The target is an ImmA/IrrE family metallo-endopeptidase from Ruminococcus, possibly just one domain of it.

Target sequence: MDSDAVYRQIRNLIQHWGTNDPLQLAADMGIMLYDCPDFSQLLGMYTCRWRHRIVLMNPNVHENLYRMVLAHEIGHDQLHRHLAGGEGLREFRLFHTSSQTEYEANVWAAHLLIDNGELMELILNGYDAAAAASMLGVDVNLLLIKVQQMQKLGMRLRLPYAPDSTFFRKIRES

The site combines strand residues, including M32, Y34, M45, R49, H52 and L56, with loop residues such as F39 to L42, W50 and E87. The binder is a helical miniprotein of 76 residues.

Starting binder: DDLDDEFDELDDELEEILDDVDSGDEEKLLKLFIKAIIAVAVFPDKRKGKMSEETYDRKLDAAFDIIDKIMDKAAQ

In silico complex, binder last:
Amino acid sequence: MDSDAVYRQIRNLIQHWGTNDPLQLAADMGIMLYDCPDFSQLLGMYTCRWRHRIVLMNPNVHENLYRMVLAHEIGHDQLHRHLAGGEGLREFRLFHTSSQTEYEANVWAAHLLIDNGELMELILNGYDAAAAASMLGVDVNLLLIKVQQMQKLGMRLRLPYAPDSTFFRKIRES
Amino acid sequence: DDLDDEFDELDDELEEILDDVDSGDEEKLLKLFIKAIIAVAVFPDKRKGKMSEETYDRKLDAAFDIIDKIMDKAAQ
């Protein structure tokens, strides 16, 4: 996956629609969104059938997790629509997967939800990963994905806190 | 066994709904399609880890086959 191309796509998308709020983006982009309070373990699901782009969400989660899962599902709509015609793309845990497809959707969500400049400011001011993630309203694992992607784009970042080694073993580099 | 029976009941319910729908009623077909998608997503979620992986995959495929039949009817 070309991280620079994904980042530019998201910048253009935000400029075009005027928002990085995934709820507003789903509505603006014509994605059909349904809250499914009967979900138990499933966080979200993306499917594209009959030319309808459909996201099913578990509403029984904290607002920050809901935002991250929804951004992840929009990532599937933008990157993996061709894969979603079968059983759909299901999320039982946002970061509990070794699939390249799921990693790519997390990268997409990280670029949408986390501004480069805002993250750089927090890191340069000495905030560790957990504090920066809390201030940005995201899971620390999504923030660490964002940092990794910014480093791949050639940005020199110092991370005061070591990432979860199990988590990075599950993320494939392209 | 009880889990297998519940999957079979889902399949039967979707088949009955499909038999009742008029192929020319696009709004009703879309509502049926969305209802089927939600049911297919909810049912396995409640059953994850409660049956063999092979049985789970087979039942899920059968449920998606019914969704495809709804789409085929809508294309008539």
């Amino acid at each position: 996956m070309d991280s620079d191309a994904v980042y530019r796509q998201i910048r253009n998308l935000i400029q075009h629609w005027g928002t990085n709020d995934p709820l507003q983006l789903a509505a603006d982009m014509g994605i059909m969104l349904y809250d499914c309070p009967d979900f138990s373990q499933l966080l979200g699901m993306y499917t594209c059938r009959w030319r309808h782009r459909i996201v099913l969400m578990n509403p029984n989660v904290h607002e920050n997790l809901y935002r991250m899962v929804l951004a992840h599902e929009i990532g599937h709509d933008q990157l993996h629509r061709h894969l979603a015609g079968g059983e759909g793309l299901r999320e039982f845990r946002l970061f509990h997967t070794s699939s390249q497809t799921e990693y790519e959707a997390n990268v997409w969500a990280a670029h949408l939800l986390i501004d480069n400049g805002e993250l750089m400011e927090l890191i340069l001011n000495g905030y560790d990963a957990a504090a920066a993630a809390s201030m940005l309203g995201v899971d620390v694992n999504l923030l660490l994905i964002k940092v990794q992607q910014m480093q791949k784009l050639g940005m020199r970042l110092r991370l005061p806190y070591a990432p979860d080694s199990t988590f990075f073993r599950k993320i494939r580099e392209s | 066994d009880d889990l297998d029976d519940e999957f079979d009941e889902l399949d039967d319910e979707l088949e009955e709904i499909l038999d009742d729908v008029d192929s020319g009623d696009e709004e009703k077909l879309l509502k049926l399609f969305i209802k089927a998608i939600i049911a297919v997503a909810v049912f396995p979620d409640k059953r994850k880890g409660k049956m063999s992986e092979e049985t789970y995959d087979r039942k899920l495929d059968a449920a998606f086959d019914i969704i495809d039949k709804i789409m085929d009817k809508a294309a008539q």

All structures and binding effects here are predicted by computer, not measured. Each round edits the parent sequence, the best design so far, and is compared with it.

## Round 1: P44Q

The binder's P44, in helix 2, has no steady target contact. Would the binder be predicted to bind better or worse after P44Q?

Prediction: Far better. Q44 packs against the target's R90, and removing proline probably also steadies the helix. This becomes the parent sequence.

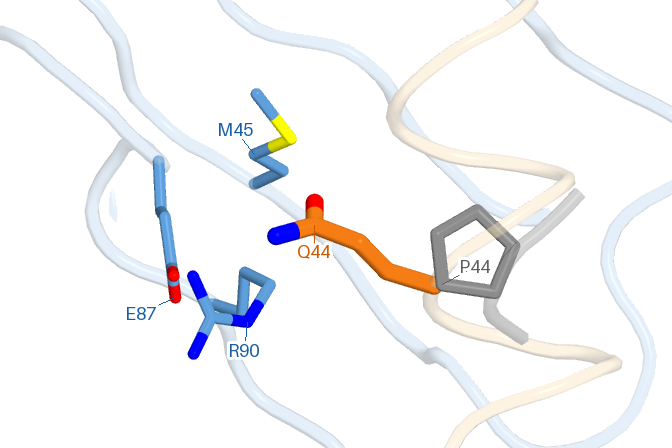
P44Q near target M45, E87 and R90, with the old side chain gray, the new one orange and target residues blue. The close-ups each come from a single predicted structure, whose polar contacts are dashed; some don't hold up in repeat predictions, and the text doesn't count them.

## Round 2: D4E and D72E

Neither the binder's D4 (helix 1) nor its D72 (helix 3) holds a target contact. In the model, do D4E and D72E tighten or loosen the complex?

Prediction: They tighten it. E4 stays uninvolved, but the longer E72 reaches the target's W50. The binder's D68 and Q44 gain hydrogen bonds to target W50 and the E87 backbone, respectively. These contacts may explain the gain, though neither edit is tested alone. Both carry forward.

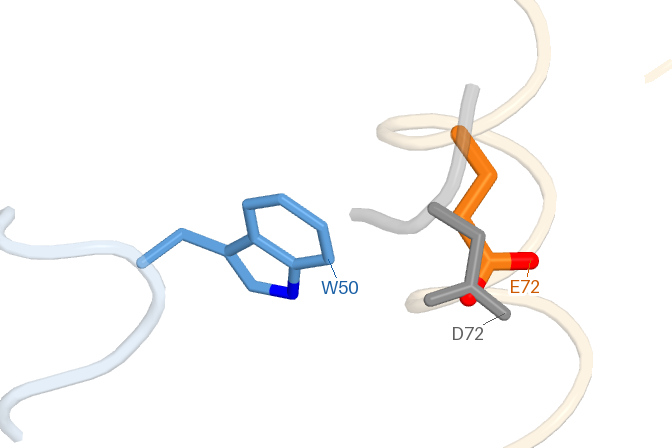
D72E beside target W50.

## Round 3: D68Y

The binder's D68, in helix 3, forms a salt bridge with target R49 and a hydrogen bond with W50. Pick the word for the D68Y variant's predicted binding: stronger or weaker?

Prediction: Weaker. The binder shifts, and Y68 rests against target L89. That packing apparently cannot replace the lost polar bonds, so the parent sequence stays.

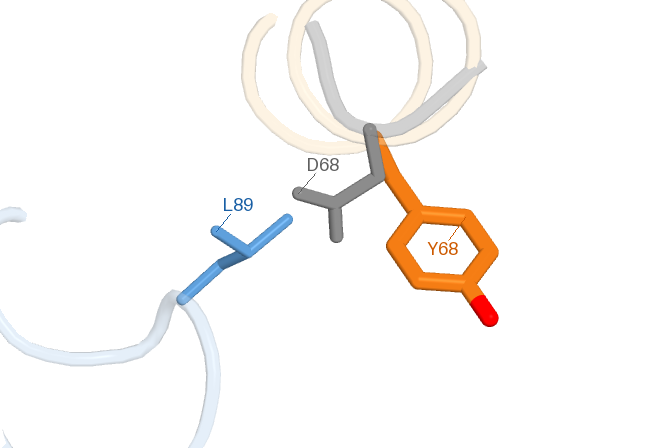
D68Y near target L89, with the old binder overlaid on the new pose.

## Round 4: D68L and M71F

In binder helix 3, D68 bonds to target R49 and W50, while M71 lies against W50. Should we expect better or worse binding after D68L and M71F?

Prediction: Far worse. Both new side chains touch W50, but the pose moves. Leucine cannot form a salt bridge, a likely cost, and the bulkier F71 may contribute. Both edits are dropped.

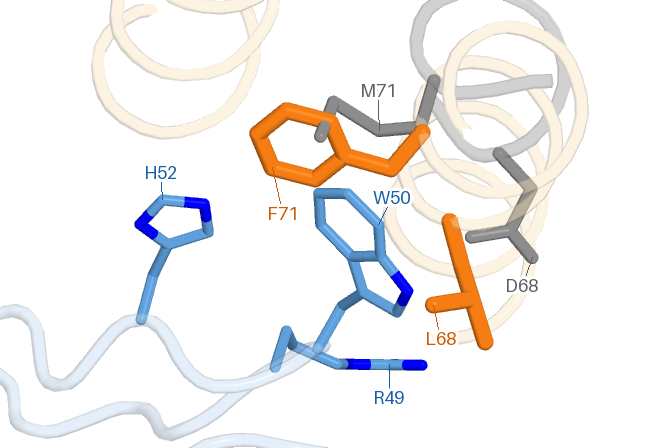
D68L and M71F with target R49, W50 and H52.

## Round 5: F64W and M71I

The binder's F64, in helix 3, contacts target R49, G86 and E87, and M71 contacts W50. Do F64W and M71I tighten or loosen the modelled complex?

Prediction: Neither; it is essentially unchanged. W64 and I71 keep the same partners, suggesting room for similar hydrophobic residues. The parent sequence stays.

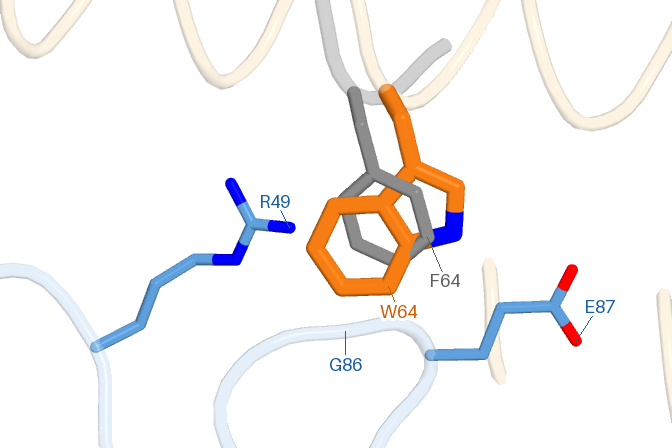
F64W against target R49, G86 and E87.

## Round 6: L30I

The binder's L30, in helix 2, sits against target M32 and H52. Is the L30I variant's computed binding stronger or weaker?

Prediction: Neither; about equal. I30 only grazes those residues, so close packing here seems dispensable. The edit is not kept.

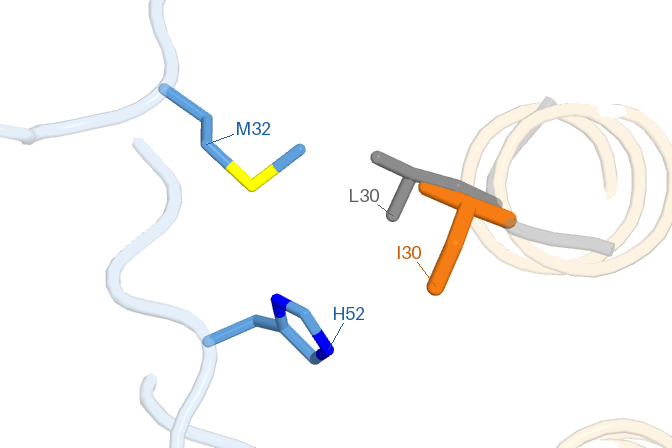
L30I near target M32 and H52.

## Round 7: I38N and M71L

The binder's I38, in helix 2, fits against target Y34, C36 and L56, and M71 meets W50. Would predicted binding be better or worse after I38N and M71L?

Prediction: Far worse. The binder moves, leaving N38 brushing target C36 and F39, and L71 brushing R49. Polar asparagine probably suits this hydrophobic patch poorly, though M71L may share the blame. Neither is kept.

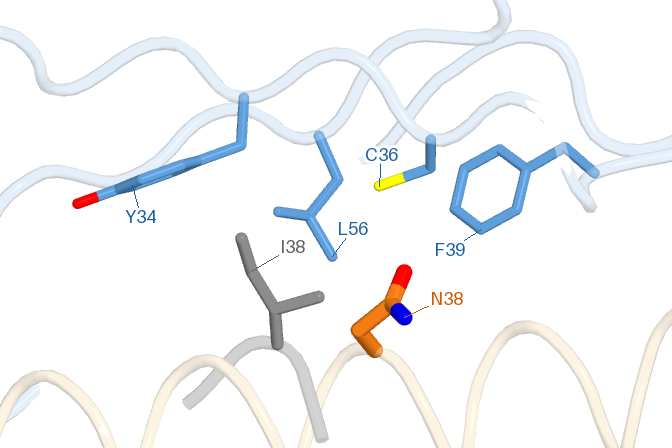
I38N with target Y34, C36, F39 and L56.

## Round 8: I67V and D68E

In binder helix 3, I67 lightly touches target R49, while D68 bonds to R49 and W50. In the model, do I67V and D68E tighten or loosen the complex?

Prediction: They loosen it. In a shifted pose, V67 just reaches target F92 and E68 skims L89. The salt bridge disappears despite the retained charge, so side-chain length may matter, although I67V could also contribute. Both are discarded.

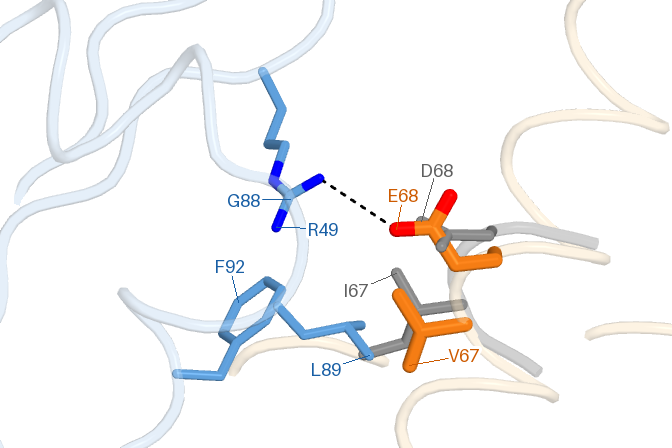
I67V and D68E with target R49, G88, L89 and F92, the old binder overlaid on the new pose.

## Round 9: D45T

The binder's D45, in helix 2, hydrogen-bonds to the backbone of target S40, Q41 and L42, and to the S40 side chain. Choose a word for the D45T variant's predicted binding: stronger or weaker?

Prediction: Much weaker. T45 merely packs against L42. A carboxylate can accept several hydrogen bonds from a loop, which threonine's single hydroxyl apparently cannot match. D45 stays.

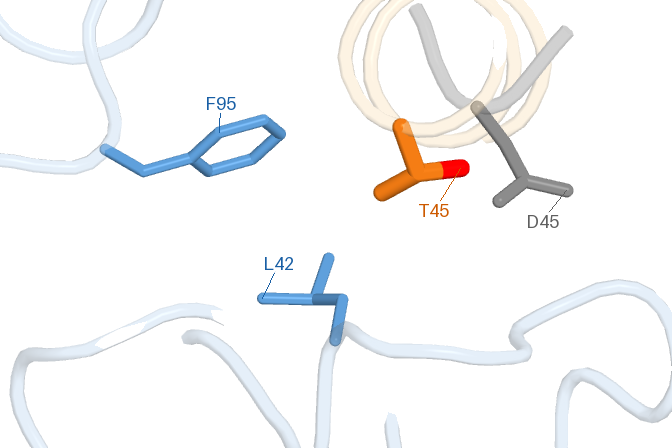
D45T near target L42 and F95, with the old binder overlaid on the new pose.

## Round 10: A41V and E72G

The binder's A41, in helix 2, touches target F39, and E72 touches W50. Is the binder expected to bind better or worse after A41V and E72G?

Prediction: Far worse. V41 adds contacts with target M45 and L56, while G72 loses W50. Valine may crowd a tight space, and glycine may destabilize helix 3; this round cannot separate the two. The parent sequence stays.

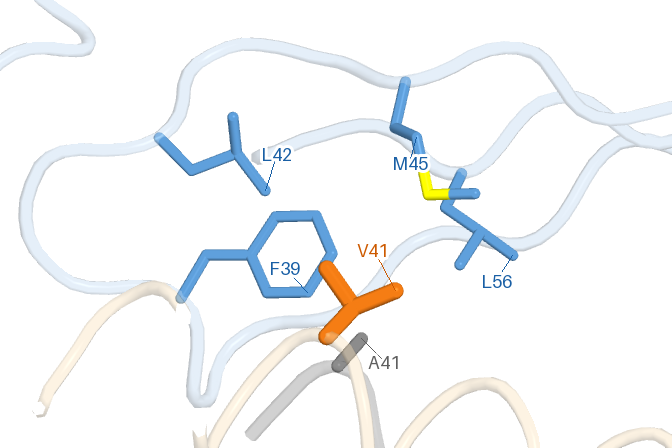
A41V among target F39, L42, M45 and L56, with the old binder overlaid on the new pose.

## Round 11: Y56D and E72F

The binder's Y56, in helix 3, grazes target E87 and R90, while E72 lies against W50. Do Y56D and E72F tighten or loosen the computed complex?

Prediction: They loosen it. D56 has no lasting contact, F72 scarcely meets W50, and the binder's Q44 loses target E87 and R90. Reduced contact on both sides may be responsible. Neither edit carries forward.

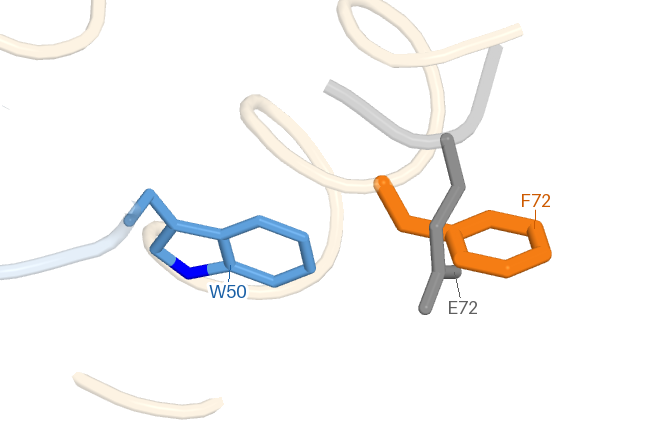
E72F beside target W50, with the old binder overlaid on the new pose.

## Round 12: A41P

The binder's small A41 rests on target F39. Which describes the A41P variant's modelled binding: stronger or weaker?

Prediction: Much weaker. P41 touches target F39 and M45, but the binder's D45 loses a hydrogen bond to S40. Proline probably distorts helix 2 and, like valine, may be too bulky here. A41 stays.

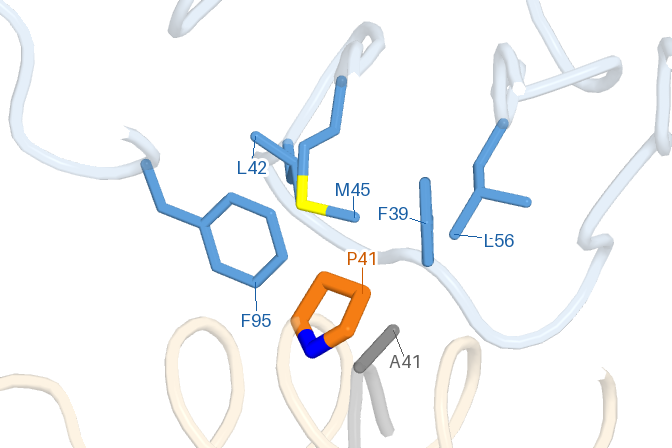
A41P among target F39, L42, M45, L56 and F95, with the old binder overlaid on the new pose.

## Round 13: L30F and K48N

The binder's L30 contacts target M32 and H52, and its loop residue K48 contacts target F92. Would predicted binding be better or worse after L30F and K48N?

Prediction: Better. F30 keeps both partners, while N48 has no steady contact. An aromatic ring may fit M32 and H52 well, but the contacts do not clearly explain the gain or assign it to either edit. Both enter the parent sequence.

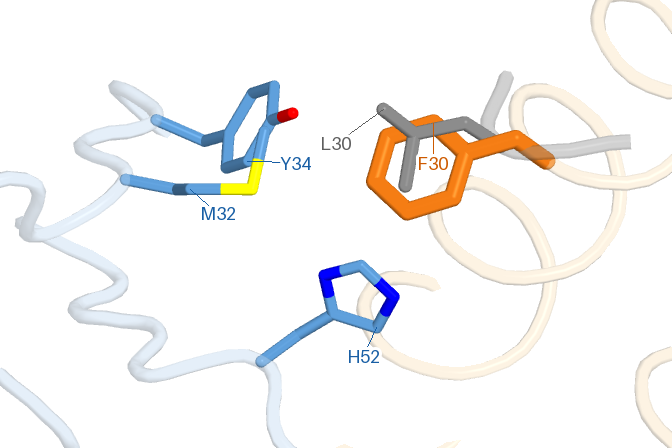
L30F near target M32, Y34 and H52.

## Round 14: I34D

The binder's I34, in helix 2, packs against the target's Y34. In the model, does I34D tighten or loosen the complex?

Prediction: It loosens the complex greatly. D34 hydrogen-bonds to that tyrosine, but the binder's F30 loses target M32, and its F33 loses W50. Placing a charge among hydrophobic residues probably costs more than the bond returns. I34 stays.

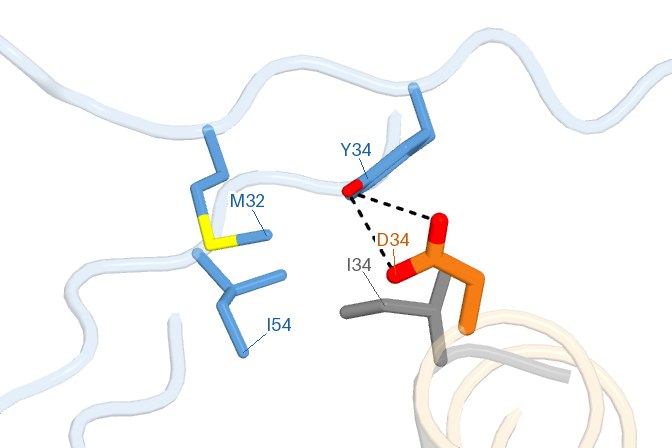
I34D with target M32, Y34 and I54.

## Round 15: K46H and G49A

The binder's K46, in helix 2, and G49, in a loop, make no consistent target contact. With K46H and G49A, is computed binding stronger or weaker?

Prediction: Neither; about equal. H46 hydrogen-bonds to the backbone of target D38, and A49 remains uninvolved. A bond at the rim may add little because water competes for it. Neither edit is kept.

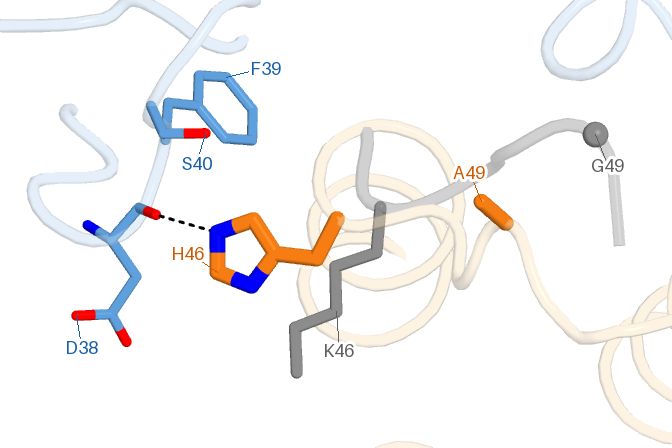
K46H and G49A with target D38, F39 and S40.

## Round 16: F64K

The binder's F64 lies against target R49, G86 and E87. Should we expect better or worse binding after F64K?

Prediction: Worse. K64 makes only glancing contact with all three, without a salt bridge to E87. Since tryptophan is tolerated here, a broad ring seems more useful than a positive charge. F64 stays.

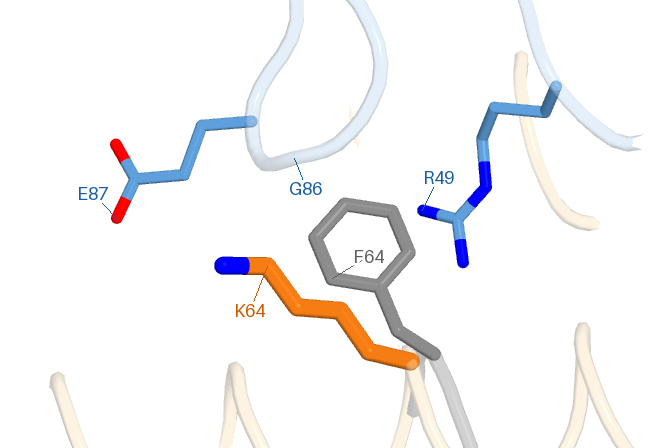
F64K near target R49, G86 and E87.

## What this target wants

The best design comes from round 13 and carries D4E, L30F, P44Q, K48N and D72E. It is predicted to bind far better than the starting binder.

Final binder: DDLEDEFDELDDELEEILDDVDSGDEEKLFKLFIKAIIAVAVFQDKRNGKMSEETYDRKLDAAFDIIDKIMEKAAQ

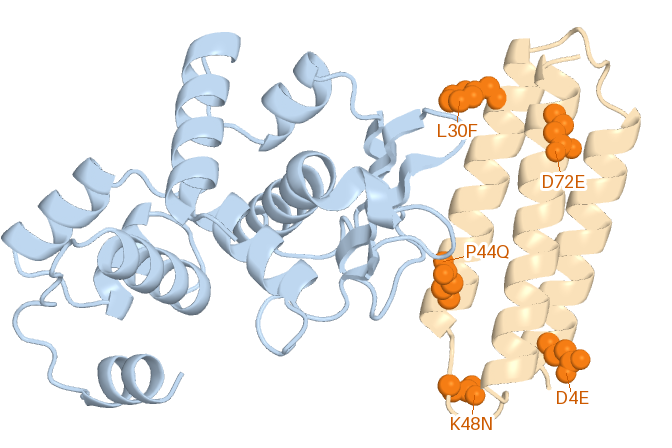
The final complex, with the target pale blue, the binder pale orange and side chains that differ from the start as orange spheres.

The predictions favor a hydrophobic face on binder helix 2. F30, F33, I34, I38 and V42 cover target residues including M32, Y34, F39, H52 and L56, with a small alanine at binder position 41. On the same helix, glutamine at 44 reaches target E87 and R90, and aspartate at 45 grips the target's S40 to L42 backbone.

On binder helix 3, the predictions favor an aromatic residue at 64 and aspartate at 68 for target R49 and W50. Methionine or isoleucine at 71 and glutamate at 72 also pack against W50, though edits at these two positions always come paired with others.

The models argue against proline at binder position 41 or 44, charge at 34, and replacing D45 or D68. Less certainly, they disfavor a polar residue at 38 or extra bulk at 41. A new contact is not enough if it disturbs the packing and polar bonds already in place.